# Side-chain preferences of a nanobody designed against a PHP domain protein

The target was a PHP domain-containing protein from Bacillota, possibly one domain of a larger chain. The site was a largely helical surface with adjoining loop and strand residues.

Target sequence: MKIDFHTHGKLAKKLPFSKEYTDLLFQKARKKGLDAICLTEHFNTLSFRDMYNYIYNEYEHVGDGCQTKDGLFIFFGMEVDIAEGGHTLVIGRYQDIISLNCLLDDYKQKGCFLPFDRLCELVKSYDVLFGGAHPFRQGSHIPELSLEQLNQFDFFDLNGKDLSCNQQQTEMQVSSLATYCHKPVVAGSDTHQATQYGCVMTCFENNMTTLNDLKNEIKNQKYTITIADSLTIQVEDATIQKRLLKEVYKLGGNYVALLD

Starting nanobody (VHH) sequence: QLQLQESGPGLVKPSETLSLTCTVSGGSKSLLGFFWSWIRQPPGKGLEWIGHIFNNESIYYNPSLENRVTISVDTSKNQFSLKLSSVTAADTAVYYCAREYYIFQGGKLFDYRGQGTLVTVSS

Co-folded model of the target and the binder:
């Protein structure tokens, strides 16, 4: 099972939710050879719960997630900012992700994010996977957390955007942090635009549709990570396309129609 | 390119403290995410790992030296330092600072090393 652990369902946080764009992203993810994604949308994206409610009601329920007609499996999650600076990943069951998202409503604006310890206390009251997202990205203070704080993570994110900037250094830094904490590393593309899918994958021998099976496979490190030879061009292309499509939107155009 | 440069006195009297500083320049401005190590090579002998620091706070020493060794970091200057107390002639060696990292197989590797500095312990 080829999984992308860090994906978005919208082009950008401040754009309205588009059912057509989200459906297109999932079709393209499957076409790029992914068997599953973790949908880790920004917790403070415009219309977060409307998008997740659409997905939950549109697609067939399988195990702890959803499956598209093309066979893409979707684990639910979100990406959450911390006051210290940086991002965390929360992967869980639909109802738990929605409940956590609601409880975070007062902490969605810049300057109001929860400190790591408060977020960790809240998240750990639910049955979830908790990850450190792209920990060495500019502006992330996740590596500066104490060892006791870092040990609250279940995994660290080897991120496609960071890899595209400096693959060797990113691999060294994330692997060294994970070794220091005795935690696994998984790969996520950070896709907002579909051409980025496939730039990295976490490849498991087993198929998983439950959160508990996913936890066990990650904990036991029963997977490999693949980084595409085309990584840099995929990320650069996706970045340019995202920028252009946002400009189409600002000019009053239908950016989704340009993508089929 | 990342560069590591050792500095400090080349001659130290027996029973005194050997003190060295490694300056990191030319690469990323952050020391985070790597192990910063001290190693030495006594004349005619192999390399001996002394210790390292990770993320400016976690320090590990070679057990044979831990009673005499102190490693510290100054993040504002991108420097880390070695102090070895109560030196004897057996501590005469070429001292190197190095960047250390881990790979997914759990092995440690060194990708950058200073040119080394000879420290002689002599009365």

All structures and outcomes described here were computed rather than measured, and real binding may differ. Numbering is sequential along each chain, not by an antibody scheme; every residue cited above 123 belongs to the target. In each round, mutations were made in the best binder so far, termed the parent.

## 1. L32M

Binder residue L32, in the first binding loop (CDR1), rested against target E144 and hydrogen-bonded through its backbone to Q173. Introducing L32M left predicted affinity essentially unchanged, and the parent was kept. Methionine preserved both contacts and reached P143, suggesting room for another flexible nonpolar side chain but little reward.

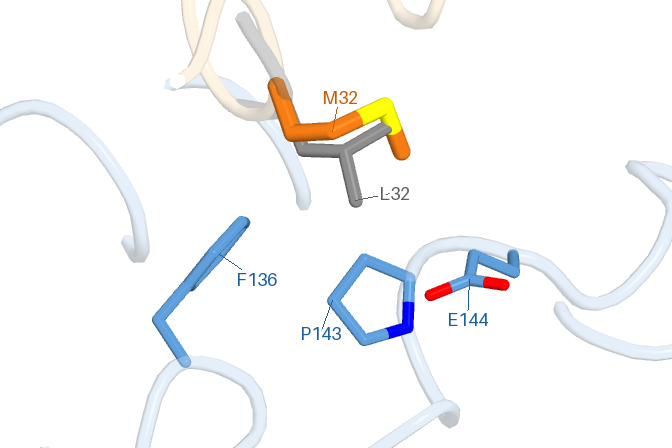
L32M beside target F136, P143 and E144, with the old side chain gray, the new one orange and target residues blue. In every panel, a dashed line is a polar contact in that particular model; a bond that most other predictions lack is treated as absent in the text.

## 2. Y60D/Y101G/I103D/K108P

In CDR3, Y101 lay against target M172 and I103 grazed S175; K108 and CDR2 residue Y60 had no stable partner. With these mutations introduced, predicted affinity fell sharply, and the parent stood. No reliable pose emerged. Ring loss and altered loop flexibility may have contributed, but the mutations could not be separated.

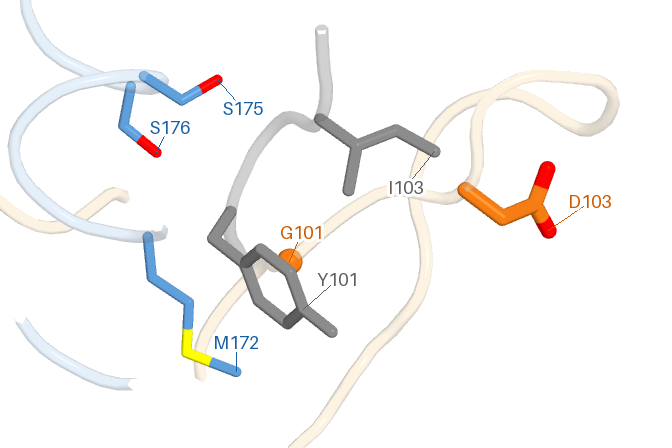
Y101G and I103D, laid onto the parent's pose, near target M172, S175 and S176.

## 3. L32Y/F34E/Y60L/Y102P

In CDR1, L32 contacted target E144 and Q173, and F34 covered M172 and Q173. Y60 lacked steady contacts, while CDR3 residue Y102 touched T179 and made backbone hydrogen bonds to S175 and S176. Compared with the parent, this variant gave much looser predicted binding and was dropped. It could not be placed confidently. Possible causes included a charge beside M172 and proline's lack of a backbone amide hydrogen.

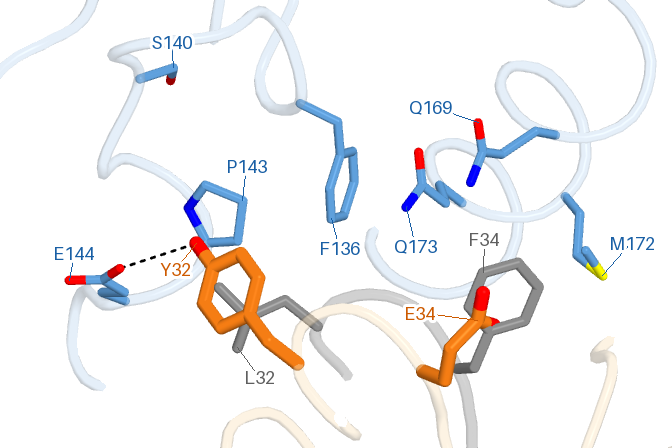
L32Y and F34E near target E144, M172 and Q173.

## 4. G33I

G33 in CDR1 lightly brushed target F136, M172, Q173 and S176. For predicted binding, G33I was strongly detrimental, and glycine stayed. The complex had no dependable geometry, perhaps because a branched side chain could not fit so close to the target.

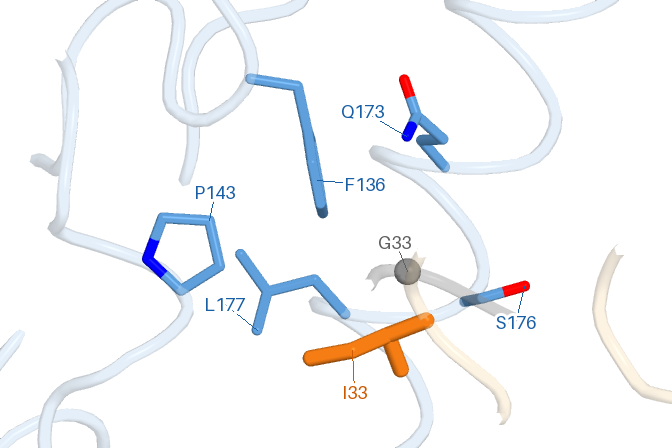
G33I among target F136, Q173, S176 and L177.

## 5. G33T

The same glycine, near target F136 and Q173, became threonine. This mutation was flagged with a large drop in predicted affinity and discarded. The pose was again uncertain, so a smaller, more polar branch apparently offered no relief.

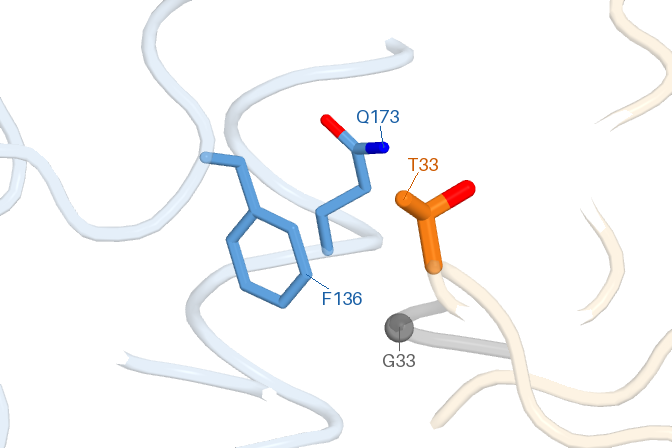
G33T beside target F136 and Q173.

## 6. S58H

S58 in CDR2 touched and hydrogen-bonded to target Y180. Upon S58H, the complex was predicted to form more readily, and the variant became the parent. Histidine exchanged that bond for one to the L145 backbone and lay against S146, L147 and Y180, probably bridging loop and helix with its larger polar ring. Elsewhere, binder L32 reached F136, Y102 settled against S176, and the I103 backbone bonded to S175.

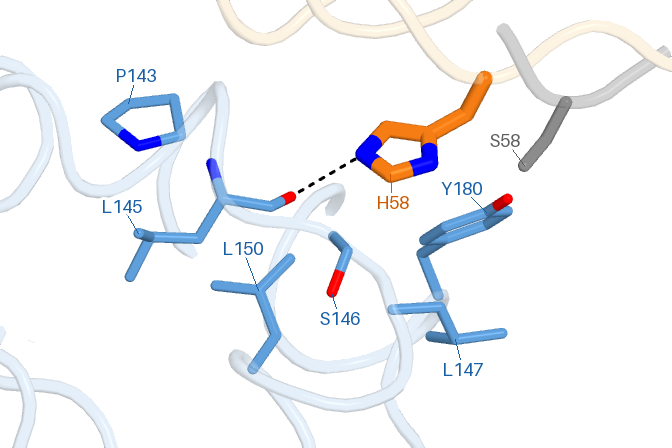
S58H with target L145, S146, L147 and Y180.

## 7. F34Y

Binder F34 now sat against target Q169, M172 and Q173. Introducing F34Y greatly decreased predicted affinity, so phenylalanine was retained. Tyrosine kept M172 and Q173 but lost Q169, and the bond from binder I103 to S175 disappeared. The added hydroxyl may have been hard to accommodate, although these modest changes did not fully explain the penalty.

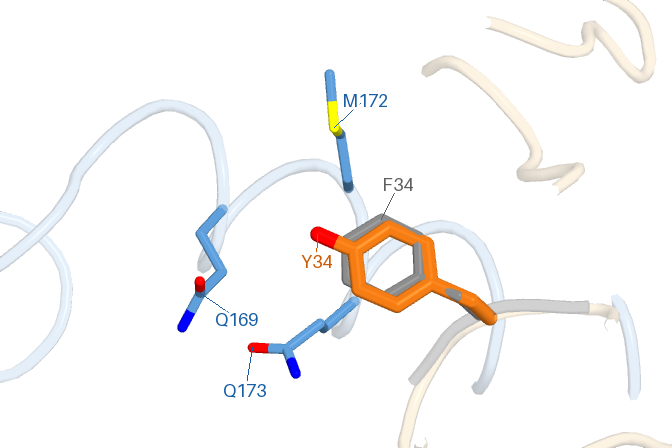
F34Y against target Q169, M172 and Q173.

## 8. N55L/R99S/F104P/D111I

N55 in CDR2 touched target P143 and hydrogen-bonded to its backbone. In CDR3, F104 contacted E171, S175 and V185 and bonded through its backbone to S175, while R99 and D111 skimmed M172. With all four replaced, predicted affinity fell steeply, and the parent remained. No trustworthy pose was obtained; losing the asparagine amide and the phenylalanine ring could each have contributed.

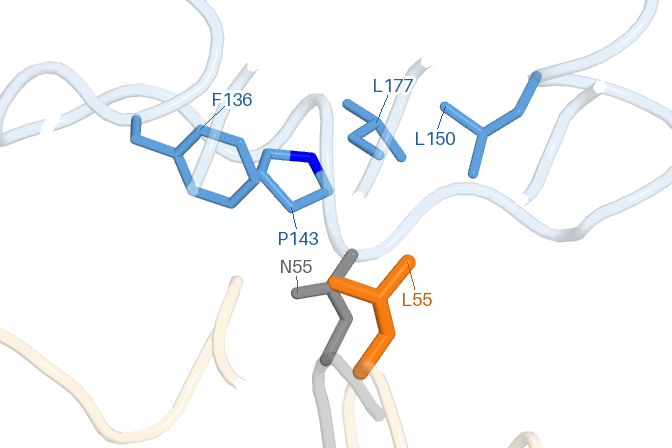
N55L near target F136, P143, L150 and L177.

## 9. Y60D

Y60 in CDR2 had no persistent target contact. Relative to the parent, Y60D produced tighter predicted binding and was carried forward. Aspartate hydrogen-bonded to target Y180, and binder H58 gained a bond to the P143 backbone. The carboxylate plausibly suited the Y180 hydroxyl, which had lost S58 as a partner. In round 2, the accompanying mutations or the absence of H58 may have masked this benefit.

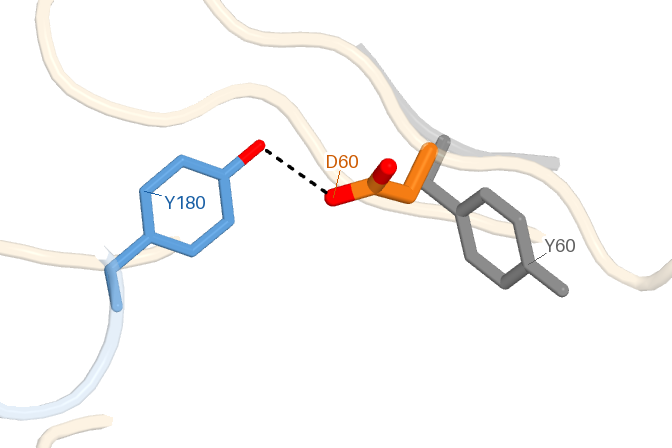
Y60D beside target Y180.

## 10. N55M

Binder N55, which touched target P143 and bonded to its backbone, was replaced alone. For predicted binding, N55M was detrimental, and asparagine was kept. Methionine contacted F136 and P143 without the hydrogen bond. Binder L32 also lost F136, while N56 and H58 lost their bonds to E144 and P143, respectively. Nonpolar contact apparently could not replace this polar network.

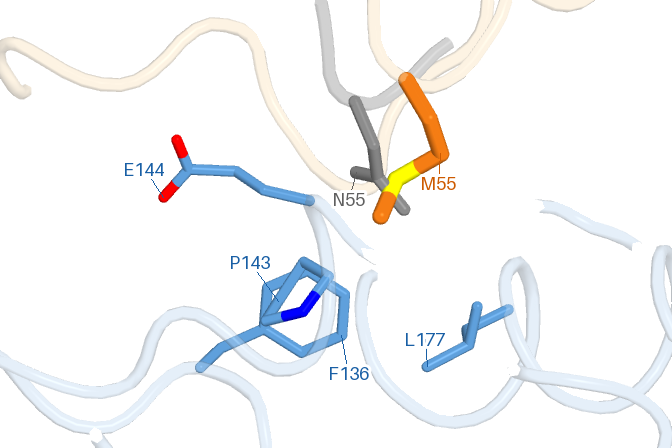
N55M near target F136, P143 and E144.

## 11. S28K/F34M/Y101V/F104Y

In CDR1, S28 grazed target Q169, and F34 covered Q169, M172 and Q173. In CDR3, Y101 met M172, and F104 engaged L158, E171, S175 and V185. The variant registered a large decline in predicted affinity and was set aside. Its placement was unresolved, possibly because three aromatic contacts had been altered together.

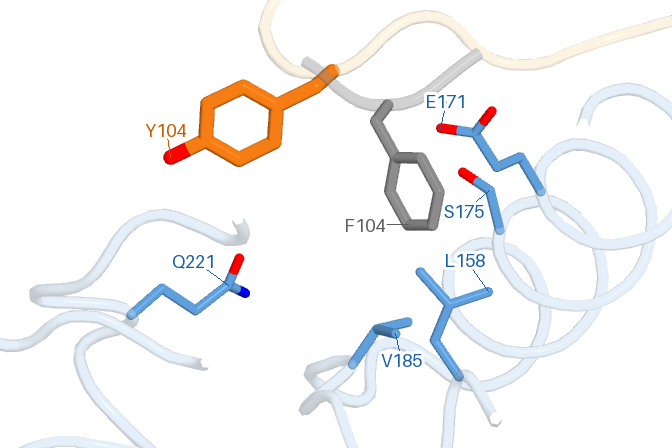
F104Y among target L158, E171, S175 and V185.

## 12. E57V

E57 in CDR2 made only marginal contact with target E144. Upon E57V, the complex was expected to form more readily, giving a new parent. Valine rested against E144, probably relieving repulsion between two carboxylates while offering a compact nonpolar surface.

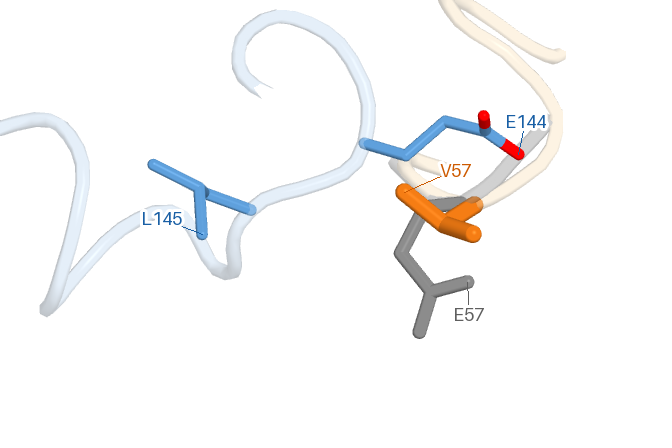
E57V beside target E144 and L145.

## 13. K29V/L32R/I103T/F110I

Binder L32 contacted target F136, E144 and Q173, and the I103 backbone bonded to S175. K29 in CDR1 and F110 in CDR3 had no steady partners. Introducing the four mutations increased predicted affinity, and all were carried forward.

R32 kept leucine's contacts and added contact with P143, a hydrogen bond to the S140 backbone and a salt bridge with E144. V29 and I110 remained unengaged, T103 only brushed S175 and T179, and D60 settled against Y180. Hydrogen bonds from binder I103 and F104 to S175, and from N56 to E144, were lost. Arginine's reach and charge offered the likeliest explanation, but its contribution was not isolated.

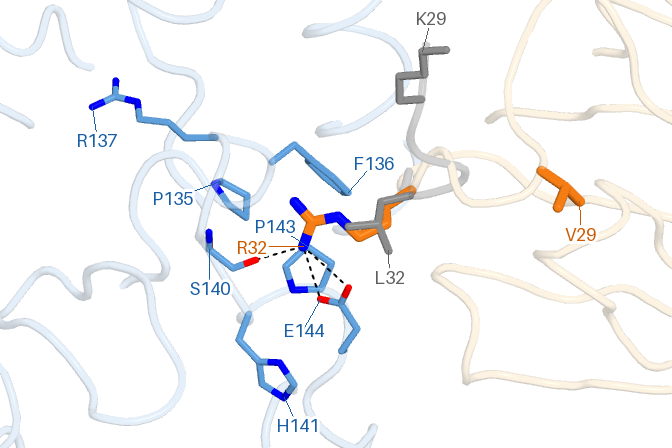
L32R and K29V, shown with target F136, S140, P143 and E144.

## 14. G33N

Binder G33 still skimmed target F136, M172, Q173 and S176. With G33N introduced, predicted affinity fell markedly, and the parent was kept. No reliable pose emerged. As with isoleucine and threonine, limited space or a backbone shape accessible mainly to glycine could have been responsible.

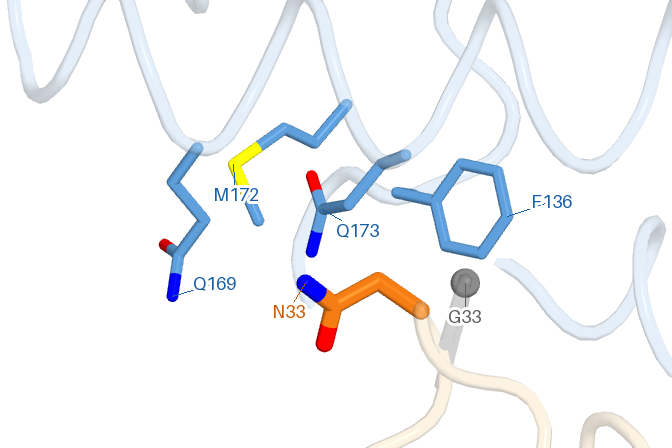
G33N among target F136, Q169, M172 and Q173.

## 15. Y102D

Binder Y102 lay across target S176 and T179, its backbone bonded to S175 and S176. Compared with the parent, Y102D produced far looser predicted binding and was rejected. The binder could not be positioned with confidence. Since aspartate can make the same backbone bonds, loss of the ring or addition of charge was the likelier cause.

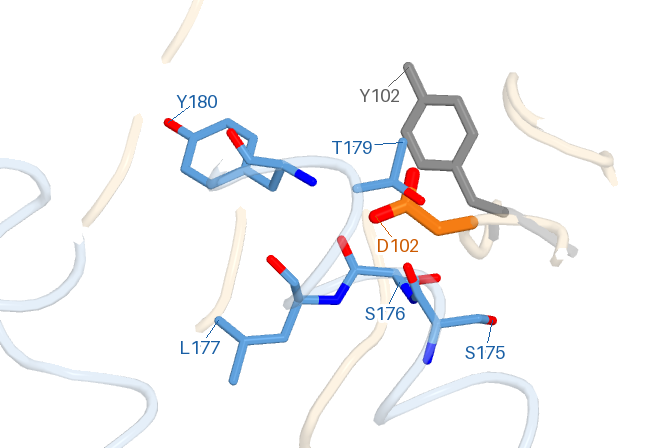
Y102D, laid onto the parent's pose, near target S175, S176 and T179.

## 16. F54Y/N55K/Y102H/F104R

In CDR2, F54 contacted target S176, L177 and Y180, and N55 bonded to P143. In CDR3, Y102 engaged S175, S176 and T179, and F104 touched L158, E171, S175 and V185. For predicted binding, the combination was strongly detrimental and was not retained.

Y54 only grazed F136, P143 and L177, K55 disengaged, and binder F34 lost Q169 and Q173. H102 kept S176 and T179 but lost S175. R104 instead touched I225 and formed a salt bridge with E171, and the G33 backbone bonded to S176. These gains apparently could not offset the lost aromatic packing.

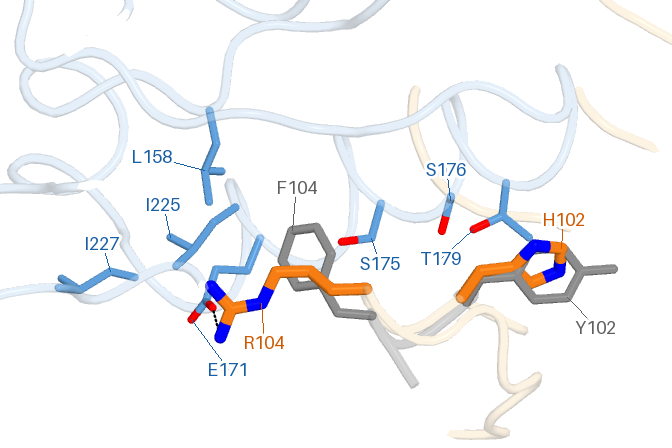
Y102H and F104R near target E171, S176, T179 and I225.

## The preferred design and its interface

The best design came from round 13 and carried K29V/L32R/E57V/S58H/Y60D/I103T/F110I. Its predicted binding was far better than that of the starting nanobody, and its interface was modelled with confidence.

Final sequence: QLQLQESGPGLVKPSETLSLTCTVSGGSVSLRGFFWSWIRQPPGKGLEWIGHIFNNVHIDYNPSLENRVTISVDTSKNQFSLKLSSVTAADTAVYYCAREYYTFQGGKLIDYRGQGTLVTVSS

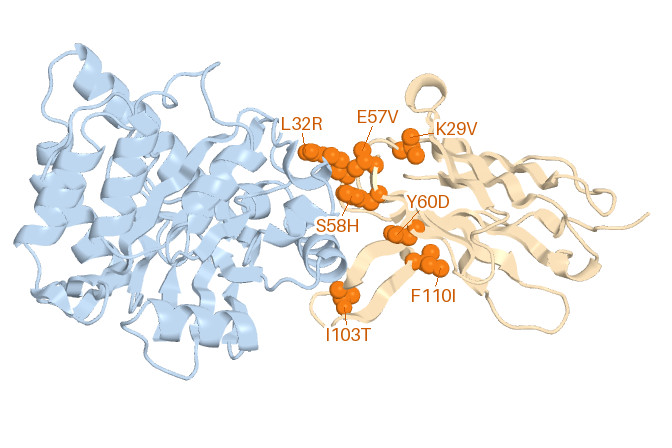
The final complex, with the target pale blue, the binder pale orange and side chains differing from the start as orange spheres.

The predictions favored aromatic binder residues along the target helix spanning Q169 to Y180: F34 and Y101 at M172, F35 and F54 at S176 and Y180, Y102 at T179, and F104 reaching L158 and V185. Single mutations supported F34 and Y102; the others rested on contacts or combined mutations. Around target P143, L145 and Y180, the predictions favored hydrogen-bonding side chains, namely binder N55, H58 and D60. Beside target E144, they preferred valine to glutamate at binder position 57 and, less certainly, arginine at 32.

In the binder, the predictions argued against replacing glycine at 33, adding a hydroxyl at 34, trading the amide at 55 for a nonpolar chain, or exchanging the ring at 102 for a short acidic group.